Side-chain swaps in a minibinder against UbiE

A histidine, flanked by nonpolar side chains, sits within the site this 84-residue minibinder covers on the ubiquinone/menaquinone biosynthesis C-methyltransferase UbiE from Jeotgalicoccus. All structures and binding outcomes described here are computed, not measured.

Target sequence: MAENIFNRMAKKYDNEQRIELANTVAVEVRKHLPADSNKTLIDYGCGTGLIGLQFTDYFKQLIFSDISEGMMEVVSEKIEAGNVKNAETRAADELNESEADVIIVSLVMLHVPEYKELIKKLYTLLNDSGQLIIADFDKNETVYHEKVHNGFTHDEMHSALIDAGFKTAVIKTFYRGENIFMNKDASVFIASAVK

Starting binder sequence: SPPNLSPAERRELREDLDQLFNVMMDLAIFLMYSGGRPSPGMQGILDEARRRFDELAAIARHYPELQEEVENFEMLHRYVRPRL

In silico complex, binder last:
């Protein structure tokens, strides 16, 4: 039996600061979603579902995936409590090629050292003309030495998306907040790429 | 004796502890996604978070309503520290 610290801490994850940032990101992500609700979404690295669960009315099916069983357990509880019939949790190694029309990855990529390989994997999970939406921190050179990852430049993210095979990629900074990244001020970009 | 914090000051202390928890959670999440491979600079982030936490905990230990936040930091710190 594997004890995962995140299983024990998952209920504390949803603090006021994390909810506020998630809501800000969700507002921007919504602007990039397709109008057609007959589509499948994957919330990849979903945490406790703070962002993906805001889109239950926008998709036929939602799949929530996170490496942490504790996070997915919290999402499952939220799905049950909200009677959300079009949502499920699924382990990352059970995600299927050509399954999703939209994948969102919010505030996850900064934690992934091999992020280019993750982008290539996510590309394979998308249907033709599918969309990858990434929200993450702009590179912040003023806090470089104090951070695990200091974010991404638009050029770095754009190059990674095109190299993975996406036909188009649009990246813009949409938000600047105080104390939102490692207790420092930071800005957040959204990237929208089409397969 | 410890200072007698106002309700507003206790809320601010809780917010400060929550921010340190978020720093520790970000470090723990990174280690989980990296397969346990630390990145340059993580030790410095951990040390600064620990230093600030010790200052806050010296006050917070006198307030029963803040003990959960104190224990949450310590739990994540025990996970992260040996992995750096």
């Amino acid at each position: 039996m594997a004890e995962n610290i995140f299983n024990r801490m998952a209920k504390k994850y949803d603090n006021e600061q994390r909810i506020e940032l998630a809501n800000t990101v969700a507002v921007e992500v919504r602007k990039h979603l397709p109008a057609d609700s007959n589509k499948t979404l994957i919330d990849y690295g979903c945490g406790t579902g703070l962002i993906g669960l805001q889109f239950t009315d926008y998709f036929k099916q939602l799949i929530f995936s996170d490496i942490s069983e504790g996070m997915m357990e919290v999402v499952s509880e939220k799905i049950e409590a909200g009677n959300v019939k079009n949502a499920e949790t699924r382990a990352a190694d059970e995600l299927n090629e050509s399954e999703a029309d939209v994948i969102i990855v919010s505030l996850v990529m900064l934690h992934v050292p091999e992020y280019k390989e993750l982008i290539k994997k996510l590309y394979t999970l998308l249907n033709d003309s599918g969309q990858l939406i990434i929200a993450d921190f702009d590179k912040n050179e003023t806090v470089y030495h104090e951070k695990v990852h200091n974010g991404f430049t638009h050029d770095e993210m754009h190059s990674a998306l095109i190299d993975a095979g996406f036909k188009t990629a649009v990246i813009k900074t949409f938000y600047r907040g105080e104390n939102i990244f490692m207790n420092k001020d930071a800005s957040v970009f959204i990237a929208s790429a089409v397969k | 004796s410890p200072p007698n914090l106002s309700p507003a000051e206790r809320r601010e202390l809780r917010e400060d502890l929550d921010q340190l928890f978020n720093v520790m959670m970000d470090l723990a999440i990174f280690l989980m996604y990296s397969g346990g491979r630390p990145s340059p600079g993580m030790q410095g982030i951990l040390d600064e978070a620990r230093r600030r936490f010790d200052e806050l905990a010296a006050i917070a230990r006198h307030y029963p309503e803040l003990q959960e936040e104190v224990e949450n930091f310590e739990m994540l710190h025990r996970y992260v520290r040996p992995r750096l």

Each candidate carries swaps in the binder and is compared with the running best, initially the starting design.

The first candidate, M75L, replaces a helix 3 methionine lying against target I5, R8 and M9. Predicted binding is about the same, and the swap is not kept. Leucine retains I5 and R8, suggesting that reaching M9 from here matters little.

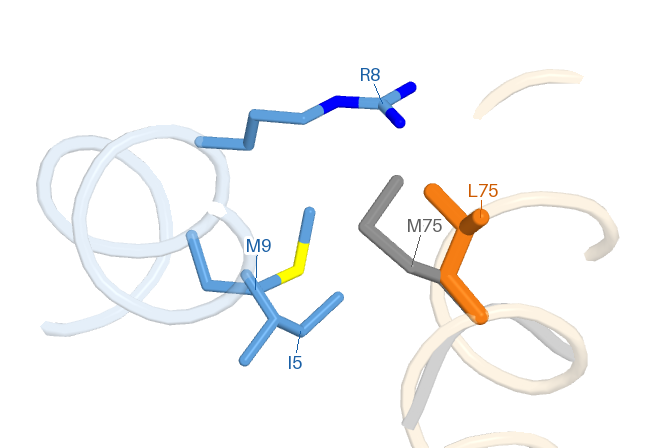
M75L beside target I5, R8 and M9, with the old side chain gray, the new one orange and target residues blue. These views use one predicted model apiece and draw its polar contacts as dashes; the text goes by what most predictions agree on, which may be fewer bonds.

F21Q changes a helix 1 phenylalanine that rests on target K12. The candidate ranks about level, so phenylalanine stays. Glutamine meets target M9 instead, and the ring appears dispensable.

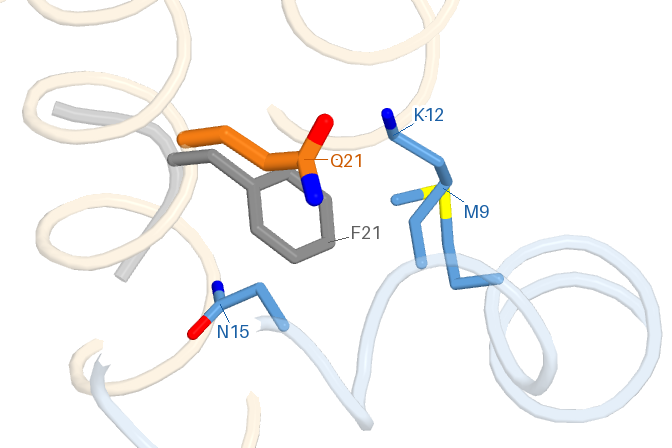
F21Q with target M9, K12 and N15.

I29Y alters a helix 1 isoleucine in contact with target H111. Predicted binding is far stronger, and this becomes the running best. Tyrosine keeps H111, reaches target F6, Y13, I67 and M71, and hydrogen-bonds to target D66. Binder D26 also gains a hydrogen bond to target H111. The ring probably fills a largely nonpolar pocket while its hydroxyl finds a carboxylate partner.

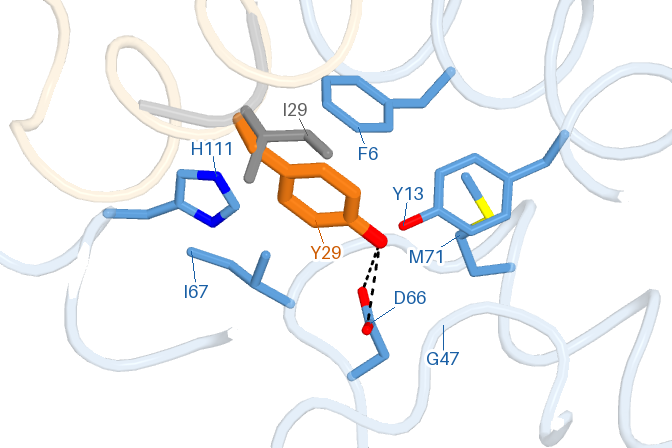
I29Y among target F6, Y13, D66, I67, M71 and H111.

M25F/Y29I exchanges that tyrosine along with a helix 1 methionine touching target F6, M9 and Y13. The pair ranks far lower and is dropped. No reliable bound arrangement emerges, so new contacts cannot be assigned. Losing the tyrosine likely contributes, though the phenylalanine's share is uncertain.

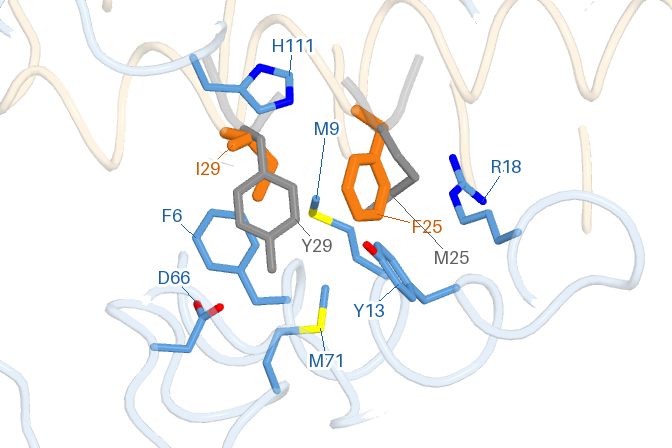
M25F/Y29I with target F6, M9, Y13, D66 and H111.

M25Y changes only the methionine beside target F6, M9 and Y13. This candidate is a much poorer predicted binder, and methionine stays. The new tyrosine touches target M9, R18 and M71 but loses F6 and Y13, while binder N22 loses its backbone hydrogen bond with target R18. A rigid ring may fit badly where a flexible chain can nestle.

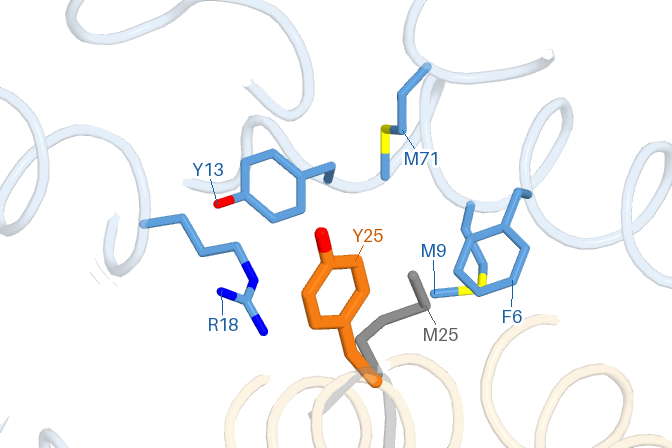
M25Y among target F6, M9, Y13, R18 and M71.

E15R/Q19N alters two helix 1 residues. The glutamate sits near the like-charged target E16 and makes a backbone hydrogen bond with target Q17, while the glutamine touches target Q17 and N179. Predicted affinity is higher, and both swaps are carried forward. Arginine lies against Q17, asparagine hydrogen-bonds to it, and binder E48 gains a salt bridge to target K184. Relief of charge repulsion and the new polar bonds may both help, but neither swap is tested alone.

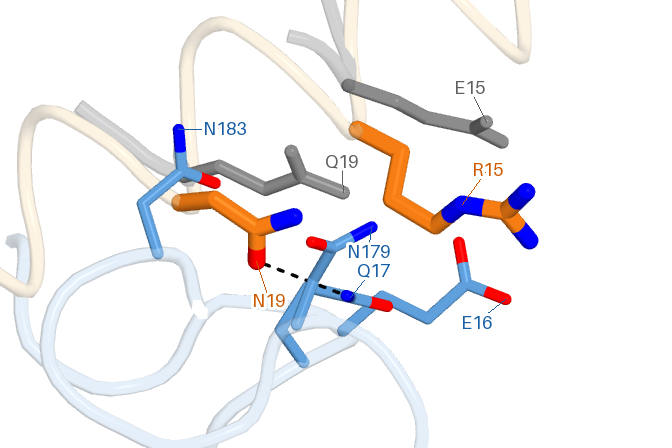
E15R/Q19N near target E16, Q17, N179 and N183.

R78E reverses the charge of a helix 3 residue with no lasting target contact. The ranking is essentially unchanged, and arginine remains. Glutamate finds no steady partner either, which probably explains the indifference.

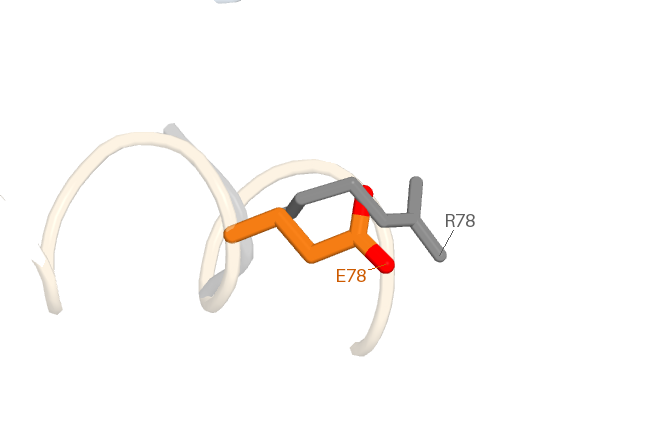
R78E, with no target residue near enough to draw.

N22D replaces a helix 1 asparagine that hydrogen-bonds to target N15 and R18. The candidate is predicted to bind more weakly and is set aside. Aspartate keeps the N15 bond and forms a salt bridge with R18, but binder D26 loses its own bridge to that arginine. The two carboxylates may compete for one positive charge.

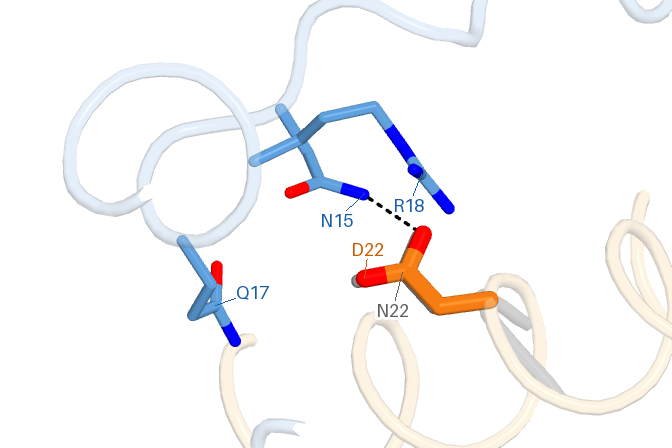
N22D beside target N15, Q17 and R18.

E48Y/L76F changes the helix 2 glutamate paired with target K184 and a helix 3 leucine touching target M9. Predicted affinity is far lower, so neither swap is kept. Tyrosine loses the salt bridge and only grazes target N183, while phenylalanine still meets M9. The lost charge pair, added bulk in helix 3, or both could be responsible.

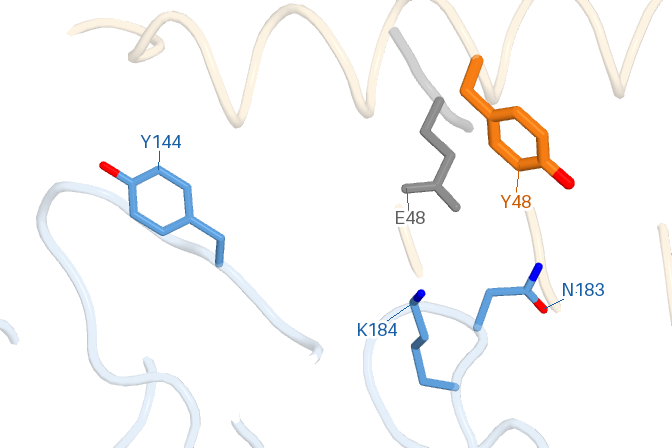
E48Y with target Y144, N183 and K184.

S39L replaces a loop serine hydrogen-bonded to target H149. Predicted binding holds roughly steady, and serine stays. Leucine gives up the bond and brushes target K147 and V148, so that bond seems to contribute little.

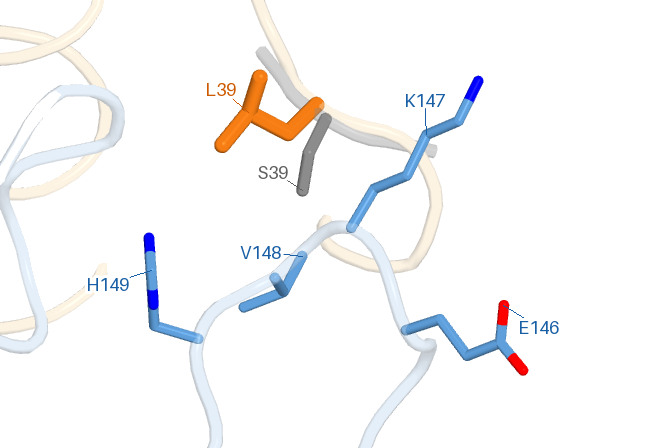
S39L alongside target E146, K147, V148 and H149.

S39A/Y79R changes the same serine and a helix 3 tyrosine resting on target I5 and F6. The pair ranks about even with the running best and is not adopted. Alanine contacts target V148, and arginine retains I5. Both positions appear tolerant, although opposing effects could cancel.

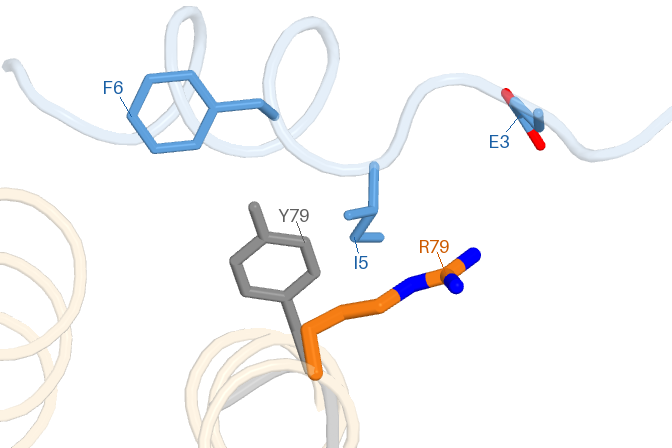
Y79R near target E3, I5 and F6.

Y29H/S39K again alters the serine bonded to target H149, now with the tyrosine that engages target D66, I67, M71 and H111. Predicted binding is weaker, and the running best stands. Histidine keeps only H111, while lysine hydrogen-bonds to target N150. Since other swaps at binder position 39 are tolerated, the underfilled pocket is the likelier cause, though it is not isolated.

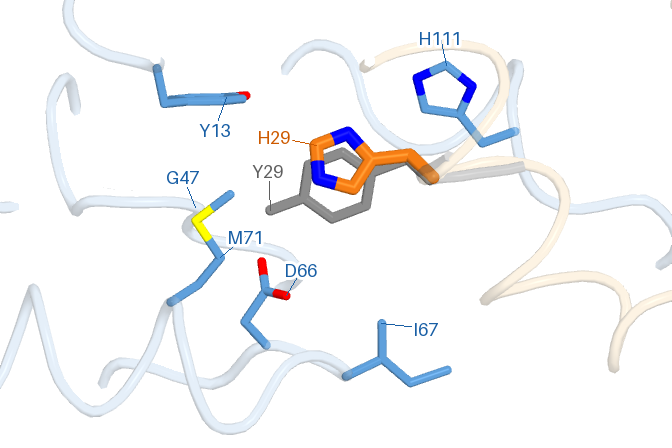
Y29H among target D66, I67, M71 and H111.

L76G removes the helix 3 side chain that lies against target M9. The candidate is predicted to bind more tightly and becomes the running best. Glycine scarcely reaches M9, while binder M25 gains contact with target M71 and binder S39 with target K147. The local contacts do not explain the gain, but less bulk may let the binder settle differently.

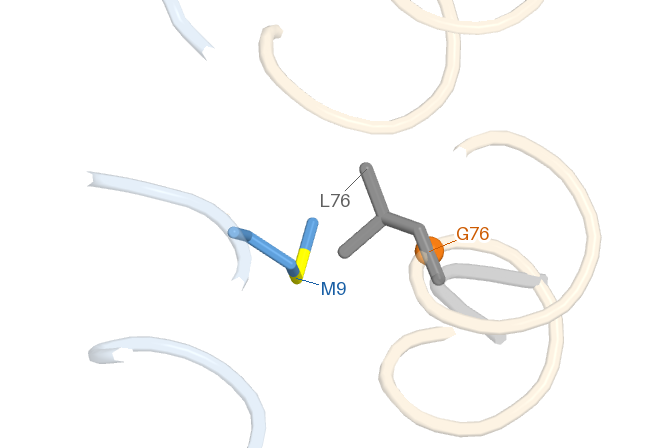
L76G beside target M9.

I45H replaces a helix 2 isoleucine touching target H145. Predicted affinity is similar, and isoleucine is retained. Histidine lies against target V143 and M182 instead, apparently an even trade.

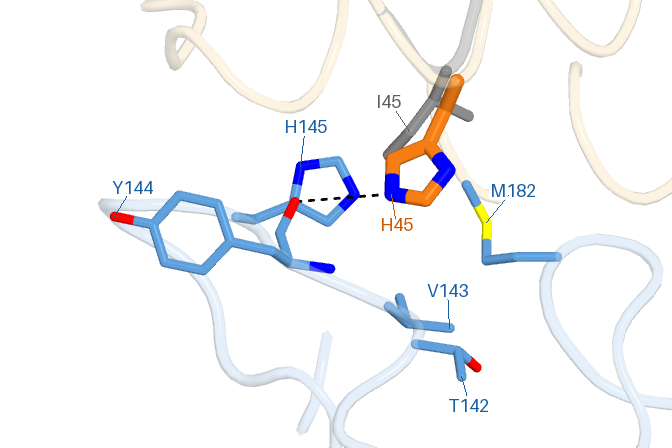
I45H with target V143, H145 and M182.

D18Q/R78E changes a helix 1 aspartate touching target N15 and the helix 3 arginine, which now sits near target R8. The rank hardly moves, and neither swap is kept. Glutamine adds contact with target Q17 and a hydrogen bond to the backbone of target E16, and glutamate meets target I5. Binder N19 loses its bond to Q17, perhaps offsetting these contacts and any eased repulsion.

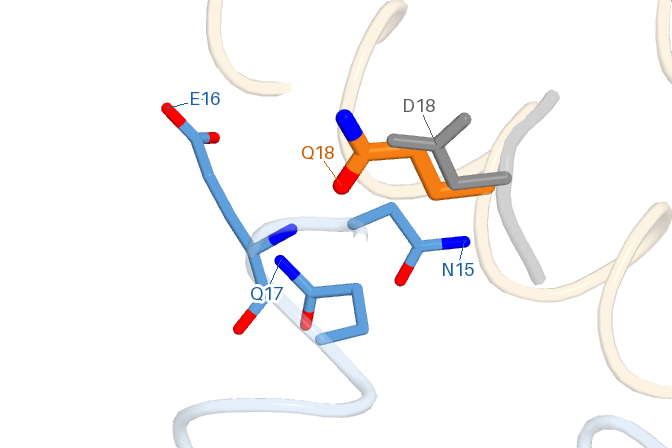
D18Q beside target N15, E16 and Q17.

I45L puts an isomer in place of the isoleucine next to target H145. The candidate is a comparable predicted binder, leaving the running best in place. Leucine shifts to target M182, again suggesting that this position accepts different partners.

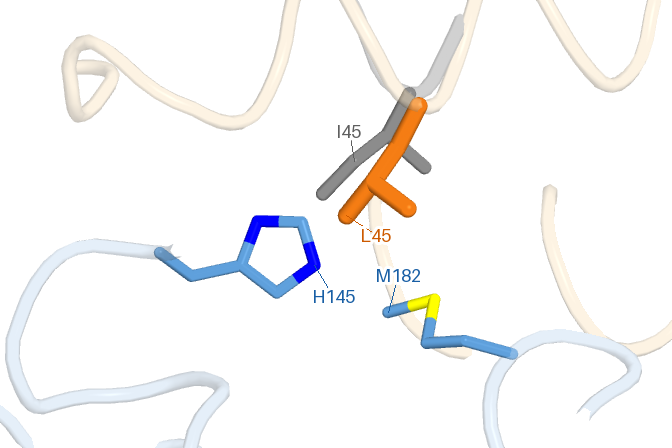
I45L with target H145 and M182.

The best design overall is E15R/Q19N/I29Y/L76G, which ranks far higher than the start and has a confidently predicted interface.

Final binder sequence: SPPNLSPAERRELRRDLDNLFNVMMDLAYFLMYSGGRPSPGMQGILDEARRRFDELAAIARHYPELQEEVENFEMGHRYVRPRL

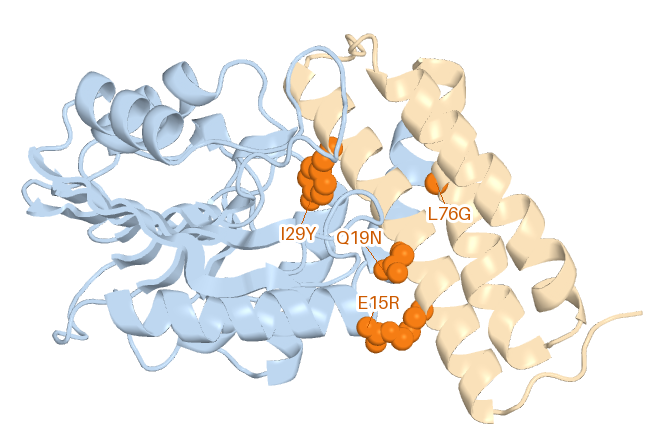
The final complex, with the target pale blue, the binder pale orange and the changes E15R/Q19N/I29Y/L76G as orange spheres.

The predictions favor an interface carried by binder helix 1. Its clearest preference is tyrosine at 29, reaching past target H111 to bond with target D66. Flexible methionine is favored at 25, and neutral asparagine at 22 beside the aspartate at 26 that pairs with target R18. Binder F30 and Y33 also contact target H111, but are never varied. Arginine at 15 with asparagine at 19 is favored as a pair, as is glycine at 76, while binder positions 18, 21, 39, 45, 75, 78 and 79 tolerate the swaps tried. The predictions argue against aromatic rings at 25, smaller residues at 29, a negative charge at 22, and losing glutamate at 48 while enlarging 76.